Engineer: The target is an archaeal thioredoxin family protein, with this sequence: MPHVIEVFTAGCPLCRSTLGMVEIGKCASCLLIERDLAKPDVRVHRLARKYGIRAAPTIVVDGKIKVEGKPDFLWMCGDDFYARLEREFPLHPSRKALDQPESDLEL

The starting nanobody, numbered sequentially along its chain, is: QVQLQESGGGLVQAGGSLRLSCAASGNISSIDAMGWYRQAPGKEREFVAGIYKELIVYADSVKGRFTISRDNAKNTVYLQMNSLKPEDTAVYYCAANDTQTWDVYWGQGTQVTVSS

Structure prediction before any mutation:
């Protein structure tokens, strides 16, 4: 299954290590996107607010999984892995959505 | 420090089998995840199979042919490779993630060559 894997980074060695691990472990069909918080990119910071990013590195998968910090597991290619991640690291653990509209002016 | 020692690679004809082993030693109390990756010449390293606690995951290209298992008493992970194909030819690397240092440890690799 193709996944969109966003890694929020802040130019740290742990961030580079995390990017490398995800790159090696992901399926070939999966998309890995670095979201560099150290740059003044409005879209990156809007996404960071939408997902509630409060640490670097933080990995967001398909906008519904959020793993804060470097994982204690190997990144893997398989549906069972992502099912486990969704169960253990849901973006919204209480099932209440963060009410931050993304269509408005960003700052 | 964690050291990973692979063994079991070699030359085999298509349709044959090999069993790879990866023994972990050193400060292994914080190792929860181990897996196998491979790199063919001119290609990027790719995931083959992994084990994390009770979860076992296989790459689609090896499902049904490869089996990963772990002997916790020996701190060893195995990769049983059956029905081997020429496209399985690669250097196979064992990897382990250390929950204390948050680094991935890699073995030096073992060559698997599958001839037609």
């Amino acid at each position: 299954m193709p996944h969109v894997i966003e890694v929020f980074t802040a130019g740290c060695p742990l961030c580079r290590s995390t990017l490398g691990m995800v790159e090696i472990g992901k399926c070939a069909s999966c998309l890995l996107i670095e979201r560099d918080l150290a740059k003044p990119d409005v879209r990156v910071h809007r996404l960071a607010r939408k997902y509630g990013i409060r640490a670097a590195p933080t990995i967001v998968v398909d906008g519904k999984i959020k793993v804060e910090g470097k994982p204690d597991f190997l990144w893997m290619c398989g549906d069972d892995f992502y099912a486990r991640l969704e169960r253990e690291f849901p973006l919204h653990p209480s099932r209440k959505a963060l009410d931050q509209p993304e269509s408005d002016l960003e700052l | 420090q964690v050291q990973l020692q692979e063994s079991g690679g070699g030359l085999v004809q298509a349709g044959g089998s090999l069993r790879l082993s990866c023994a972990a030693s050193g400060n292994i109390s914080s190792i929860d995840a181990m897996g196998w990756y491979r790199q063919a010449p001119g290609k990027e390293r790719e995931f083959v199979a992994g084990i994390y606690k009770e979860l076992i995951v296989y790459a689609d290209s090896v499902k049904g042919r490869f089996t990963i298992s772990r002997d916790n008493a020996k701190n060893t992970v195995y990769l049983q490779m059956n029905s081997l194909k020429p496209e399985d030819t690669a250097v196979y690397y064992c990897a382990a993630n250390d929950t204390q240092t948050w680094d991935v440890y890699w073995g030096q690799g073992t060559q698997v060559t599958v001839s037609s």

Analyst: Every structure and outcome here is computed, and none has been checked by experiment.

Engineer: What does V57T+D103L do? V57 in CDR2 rests against the target's M76, G78 and F81, while D103 in CDR3 only grazes its S17 and K70.

Analyst: It is a far poorer predicted binder than the starting design, which remains the parent. No reliable binding arrangement emerges. Threonine may put a hydroxyl where a nonpolar surface is needed, but either substitution could be responsible.

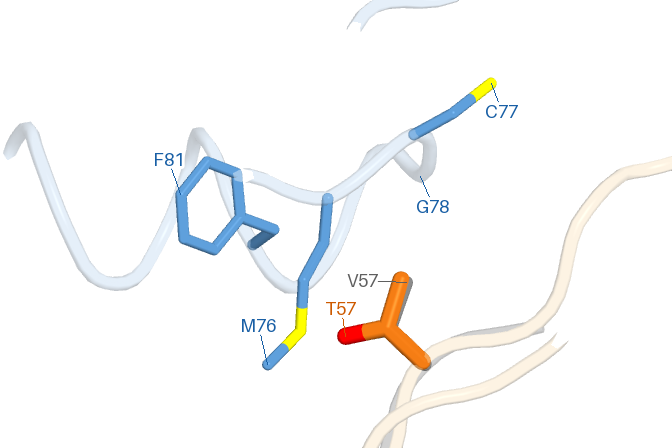
V57T overlaid on the parent's pose near target M76, G78 and F81, with the old side chain gray, the new one orange and target residues blue. Here and below, any dashes link polar atoms that lie close in one sampled model; a bond that most other predictions lack is treated as absent in the text.

Engineer: And Y52T+L55K, both in CDR2? Y52 hydrogen-bonds to target D72 and leans on F73, and L55 lies against target D80, F81 and R84.

Analyst: That is a large predicted loss, with no dependable pose. Threonine probably lacks the tyrosine's reach, and lysine brings positive charge near target R84, though their effects can't be separated.

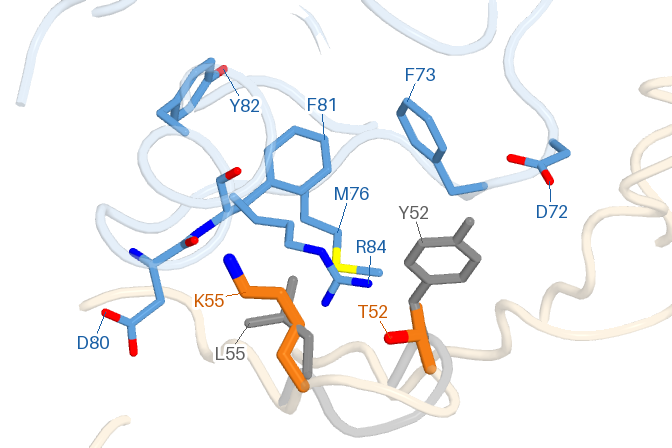
Y52T+L55K overlaid on the parent's pose near target D72, F73, D80, F81 and R84.

Engineer: How about V104L? This CDR3 valine touches the target's M21 and L74.

Analyst: It is predicted to bind better and becomes the parent. Leucine keeps M21 but loses L74 in this model, so the contacts don't explain the gain. A longer nonpolar side chain may simply fit more closely against the methionine.

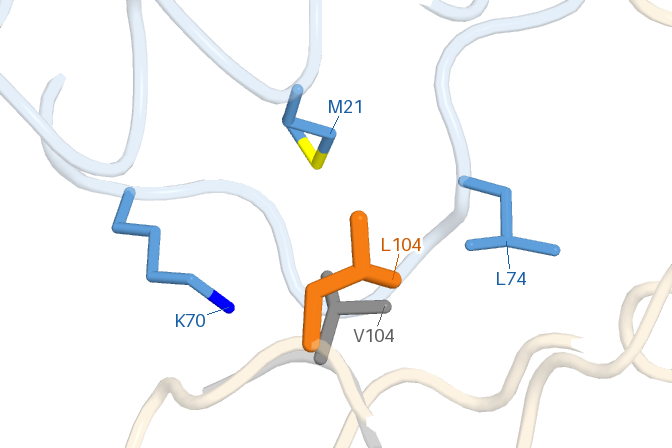
V104L beside target M21, K70 and L74.

Engineer: What about D98G+T99S in CDR3? D98 only brushes target K70, and T99 sits against target D72.

Analyst: The variant scores far above the parent and replaces it. G98 makes a backbone hydrogen bond to target K70, and binder T101 also bonds to that lysine. S99 hardly reaches D72, but binder D32 and N97 now press against it, while binder A33 loses target L74. Glycine allows backbone angles other residues resist, so it may let the loop settle, though this pair alone can't assign the credit.

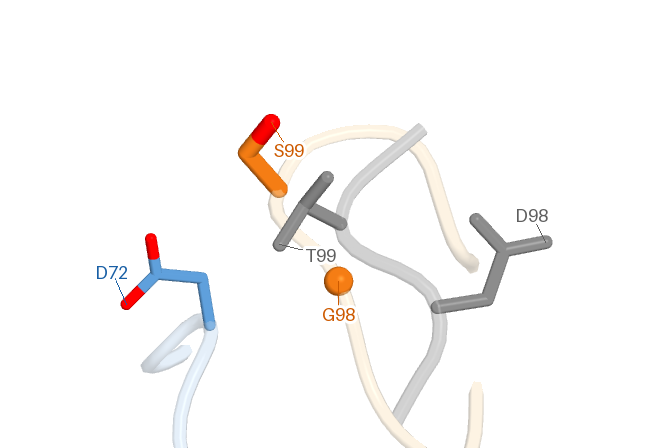
D98G+T99S beside target D72.

Engineer: What happens with V57I, where valine meets the target's M76, G78 and F81?

Analyst: It is predicted to destabilize the complex, so valine stays. Isoleucine keeps M76 and F81 but trades G78 for D80. The extra carbon may not fit as well, suggesting that size matters here alongside nonpolar character.

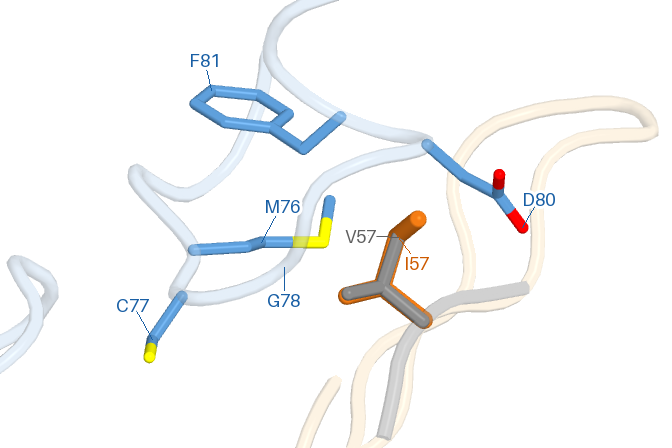
V57I among target M76, G78, D80 and F81.

Engineer: And W102I+D103T in CDR3? In this parent, W102 touches target P13 and bonds to S17 through its backbone. D103 also touches and hydrogen-bonds to S17.

Analyst: This is a poorer predicted binder and is set aside. I102 keeps the backbone bond and shifts to target L14, but T103 only skims S17, and binder D32 loses contact with target D72. The missing hydrogen bond or the loss of the large ring could account for it.

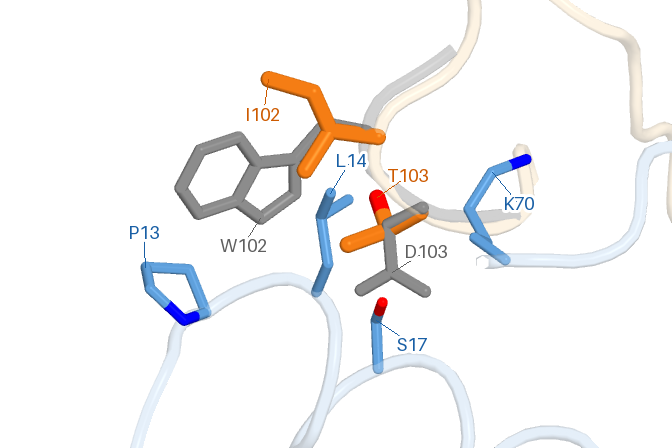
W102I+D103T near target P13, L14, S17 and K70.

Engineer: What does L104Y do? In the current model, the leucine touches both M21 and L74 of the target.

Analyst: It gives a predicted gain and is carried forward. Tyrosine lies against target S17, T18, M21 and P71, and hydrogen-bonds to T18. Its combination of a broad ring and a polar tip probably suits a helix face that mixes methionine with hydroxyl groups.

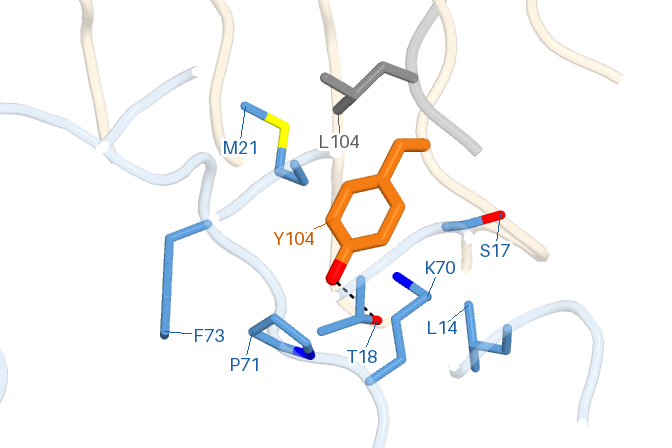
L104Y among target S17, T18, M21 and P71.

Engineer: How does G35S+W102S fare? G35 in CDR1 just reaches target L74, and W102 now has only glancing contact with target L14 and K70.

Analyst: It scores far below the parent, and the complex can't be modelled with confidence. Such light contacts don't explain that. Serine might crowd the space at 35, or the tryptophan might support the loop's shape.

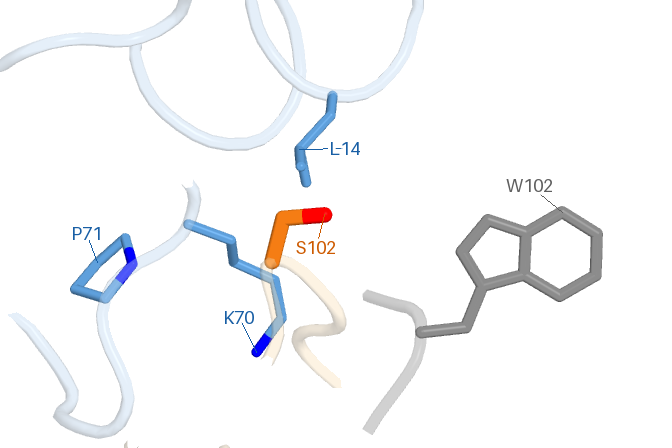
W102S overlaid on the parent's pose near target L14, K70 and P71.

Engineer: And Y104K, replacing the tyrosine that covers target S17, T18, M21 and P71 and bonds to T18?

Analyst: Predicted binding is far worse, with no trustworthy pose, so Y104 stays. Lysine is long but lacks the broad face, and would probably bury a charge on a patch that accepts uncharged valine, leucine and tyrosine.

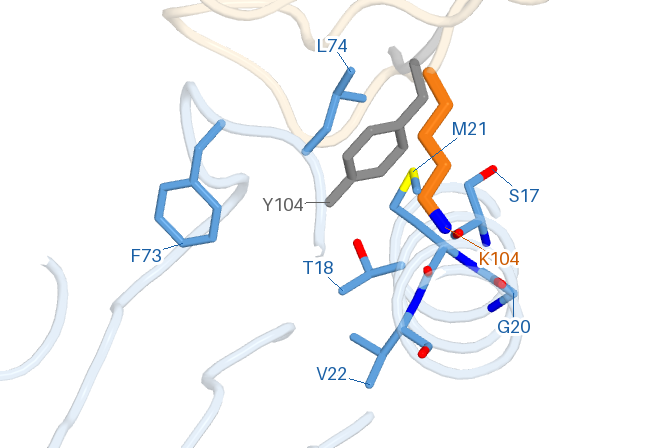
Y104K overlaid on the parent's pose near target S17, T18 and M21.

Engineer: What about Y52N? The tyrosine hydrogen-bonds to target D72 and rests against D72, F73 and R84.

Analyst: A large predicted loss follows, and no convincing arrangement is found. Asparagine can hydrogen-bond, but is probably too short to stand in for the ring and its hydroxyl. That fits the earlier variant containing Y52T, and here the substitution acts alone.

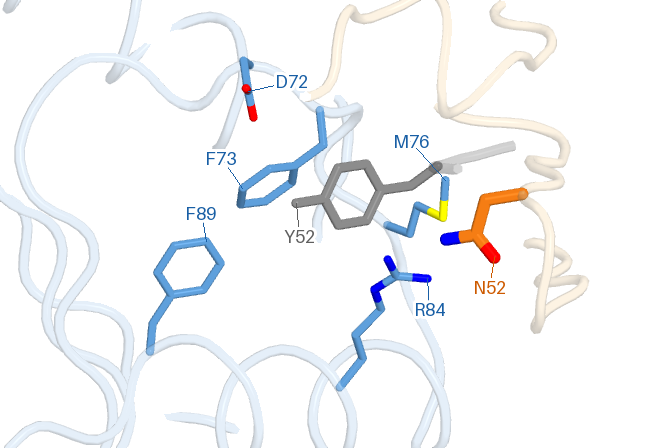
Y52N near target D72, F73 and R84.

Engineer: What does D32S+L55F do? D32 in CDR1 touches target D72 despite their like charges, and L55 contacts target D80 and R84.

Analyst: It is predicted to destabilize the complex greatly and is dropped. S32 bonds to the backbone of target D72, and F55 adds contact with F81. However, binder E54 loses its salt bridge to target R84, and binder T101 and D103 lose hydrogen bonds to target K70 and S17. The local additions seem to come at the cost of the wider fit.

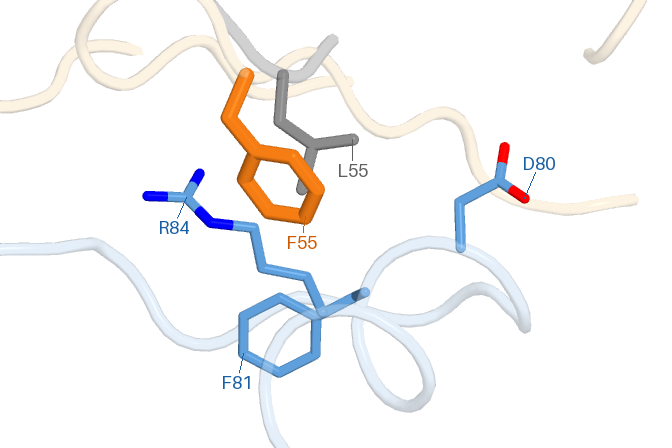
L55F beside target D80, F81 and R84.

Engineer: And L55Y alone, at that same contact with target D80 and R84?

Analyst: It is a much poorer predicted binder, without a reliable pose. Lysine, phenylalanine and tyrosine have all appeared here in heavy predicted losses, although only tyrosine is isolated. The site seems to prefer leucine's compact, uncharged shape.

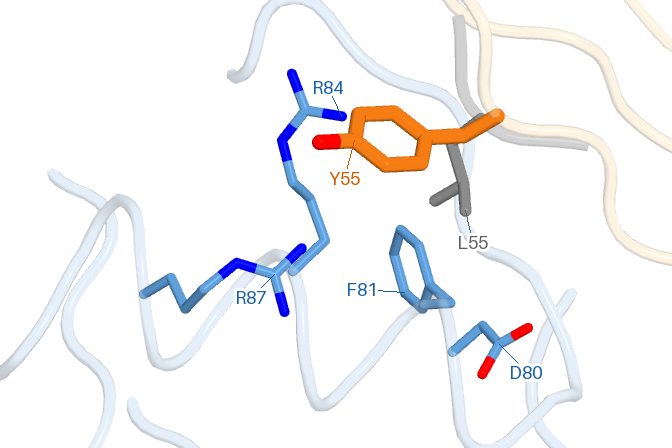
L55Y overlaid on the parent's pose near target D80, F81, R84 and R87.

Engineer: How about D32L+Y104L? D32 sits against target D72, and Y104 spans target S17, T18, M21 and P71, with its bond to T18.

Analyst: The pair scores below the parent and isn't kept. L32 still touches D72, while L104 contacts target M21 and L74 without the T18 bond. Binder R45 also loses target I24, and binder D103 loses its bond to S17. Undoing the tyrosine is a plausible cause, and removing the like charge at 32 doesn't compensate.

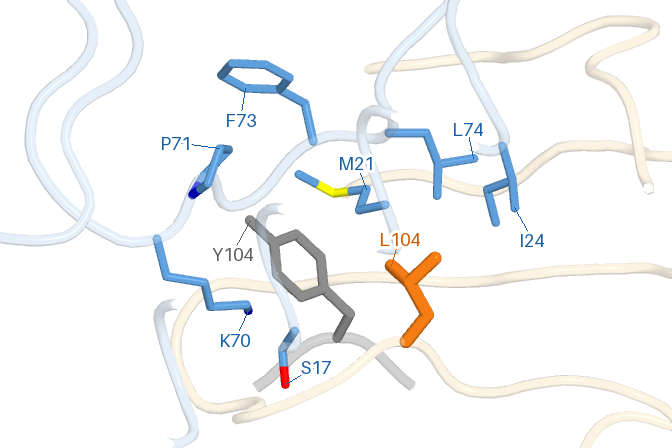
Y104L near target S17, M21, P71 and L74.

Engineer: And D32L+G98S? Besides D32's contact with target D72, this involves the glycine whose backbone bonds to target K70.

Analyst: It is predicted to bind far worse. L32 and S98 keep those interactions, and binder Y104 gains target I24, but binder R45 loses I24 and T101 loses a bond to K70. Serine may restrict the loop conformation that glycine allows, though D32L could contribute.

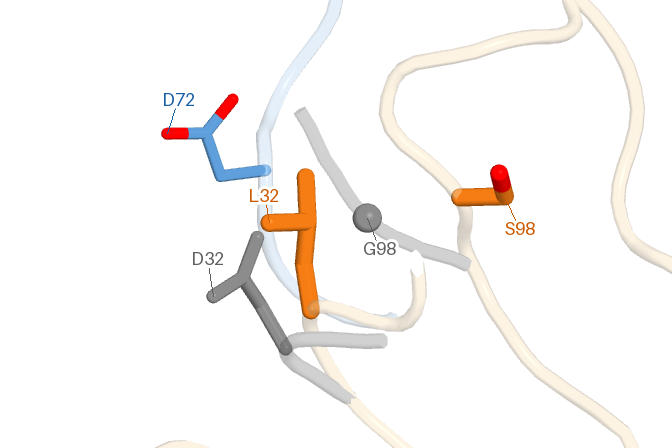
G98S+D32L beside target D72, with the parent overlaid on the variant's pose.

Engineer: What happens with G35A+G50A? G35 grazes target L74, and G50 in CDR2 grazes target M76.

Analyst: The predicted loss is large, with no credible pose. Only methyl groups are added, which suggests that at least one of these glycines leaves space needed by the target or by neighboring binder residues.

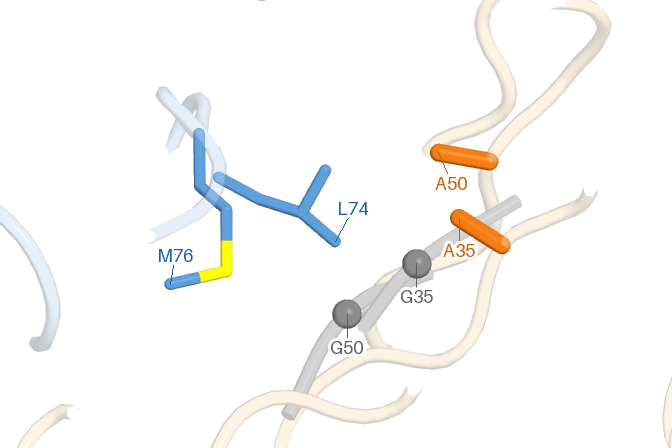
G35A+G50A near target L74 and M76.

Engineer: What about Y58I in CDR2, where the tyrosine only brushes target C77?

Analyst: It scores about level with the parent, which is retained. Isoleucine makes the same marginal contact, so this side chain probably contributes little to the interface.

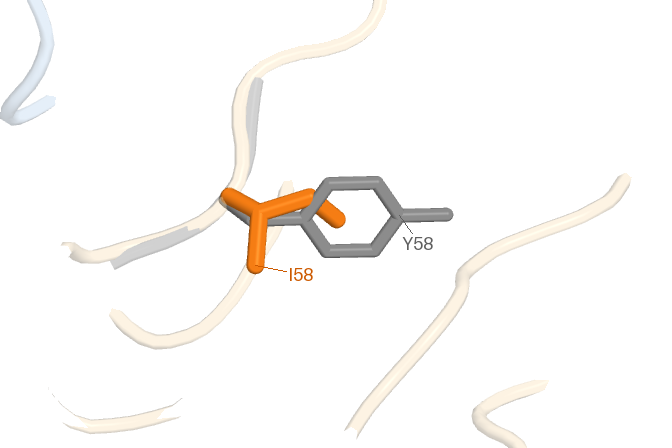
Y58I, with no target residue close enough to be drawn.

Engineer: And D32T+N97P? D32 touches target D72. N97 in CDR3 hydrogen-bonds to target K70 and the backbone of P71 and F73, and lies against D72, F73 and L74.

Analyst: That makes a far poorer predicted binder. T32 bonds to the backbone of target D72 and binder W102 gains contact with K70, but P97 keeps only the packing, and binder T101 loses a bond to K70. Proline cannot donate hydrogen bonds, making it the likelier cause, although it isn't isolated.

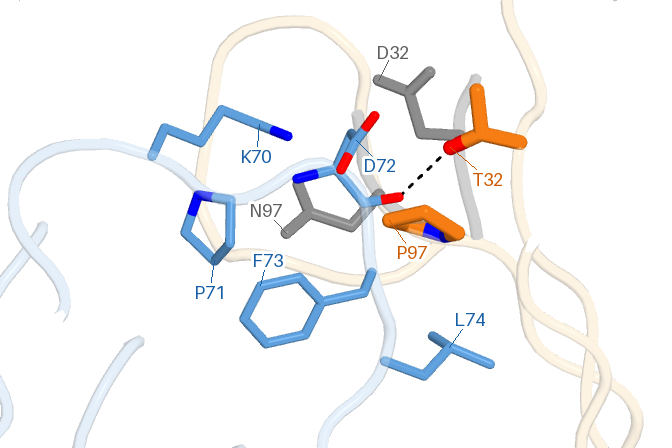
N97P+D32T along target K70, P71, D72, F73 and L74.

Engineer: What does S99T do, given that the serine scarcely touches target D72?

Analyst: Predicted binding is essentially unchanged, so serine stays. Threonine adds a hydrogen bond to D72 with no evident benefit, perhaps because water serves that group equally well. This reversal also suggests that D98G supplied most of the earlier paired gain.

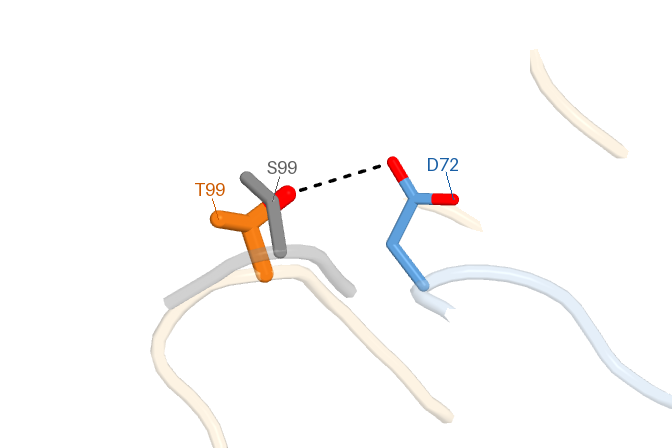
S99T beside target D72.

Engineer: How about G50F+D103T? G50 lies just within reach of target M76, and D103 hydrogen-bonds to target S17.

Analyst: It scores far below the parent and yields no dependable pose. A phenyl ring probably overfills the space at 50, though losing the aspartate's bond may matter too.

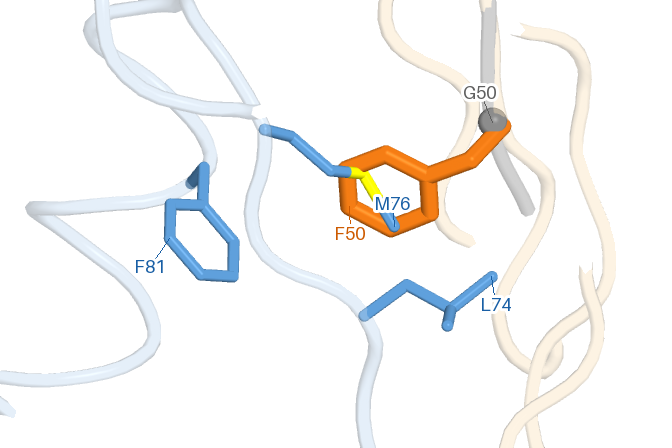
G50F overlaid on the parent's pose near target L74, M76 and F81.

Engineer: Which design is best overall?

Analyst: The one carrying D98G+T99S+V104Y, a far better predicted binder than the start, with a confidently modelled interface: QVQLQESGGGLVQAGGSLRLSCAASGNISSIDAMGWYRQAPGKEREFVAGIYKELIVYADSVKGRFTISRDNAKNTVYLQMNSLKPEDTAVYYCAANGSQTWDYYWGQGTQVTVSS

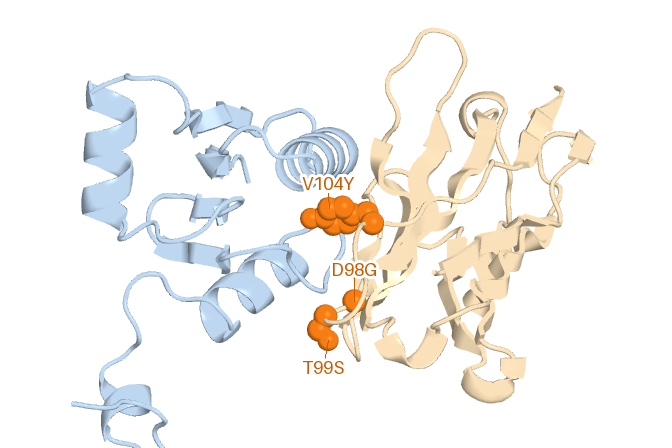
The whole final complex, with the target pale blue, the binder pale orange and side chains that differ from the start as orange spheres.

Engineer: So what does this target want from a binder?

Analyst: The predictions favor a CDR3 that hydrogen-bonds along the target's K70 to F73 loop, using N97 and T101, with a flexible glycine at 98. Against the target's S17, T18 and M21 helix they favor tyrosine at 104, with D103 bonding to S17. In CDR2 they favor tyrosine at 52 for target D72 and F73, and compact nonpolar L55 and V57 for the surface from target M76 to R84, beside the salt bridge from binder E54. Framework Y37, R45, F47 and W106 cover target M21, I24 and W75 to C77, though their importance is untested.

Binder positions 58 and 99 tolerate the substitutions tried. The predictions argue against lysine at 104, short side chains at 52, and greater bulk at 55 or 57. Less certainly, since the evidence comes from pairs, they argue against filling the space at G35 and G50, putting proline at 97, or replacing W102 and D103. No variant that removes D32 gives a predicted gain, despite its like charge with target D72.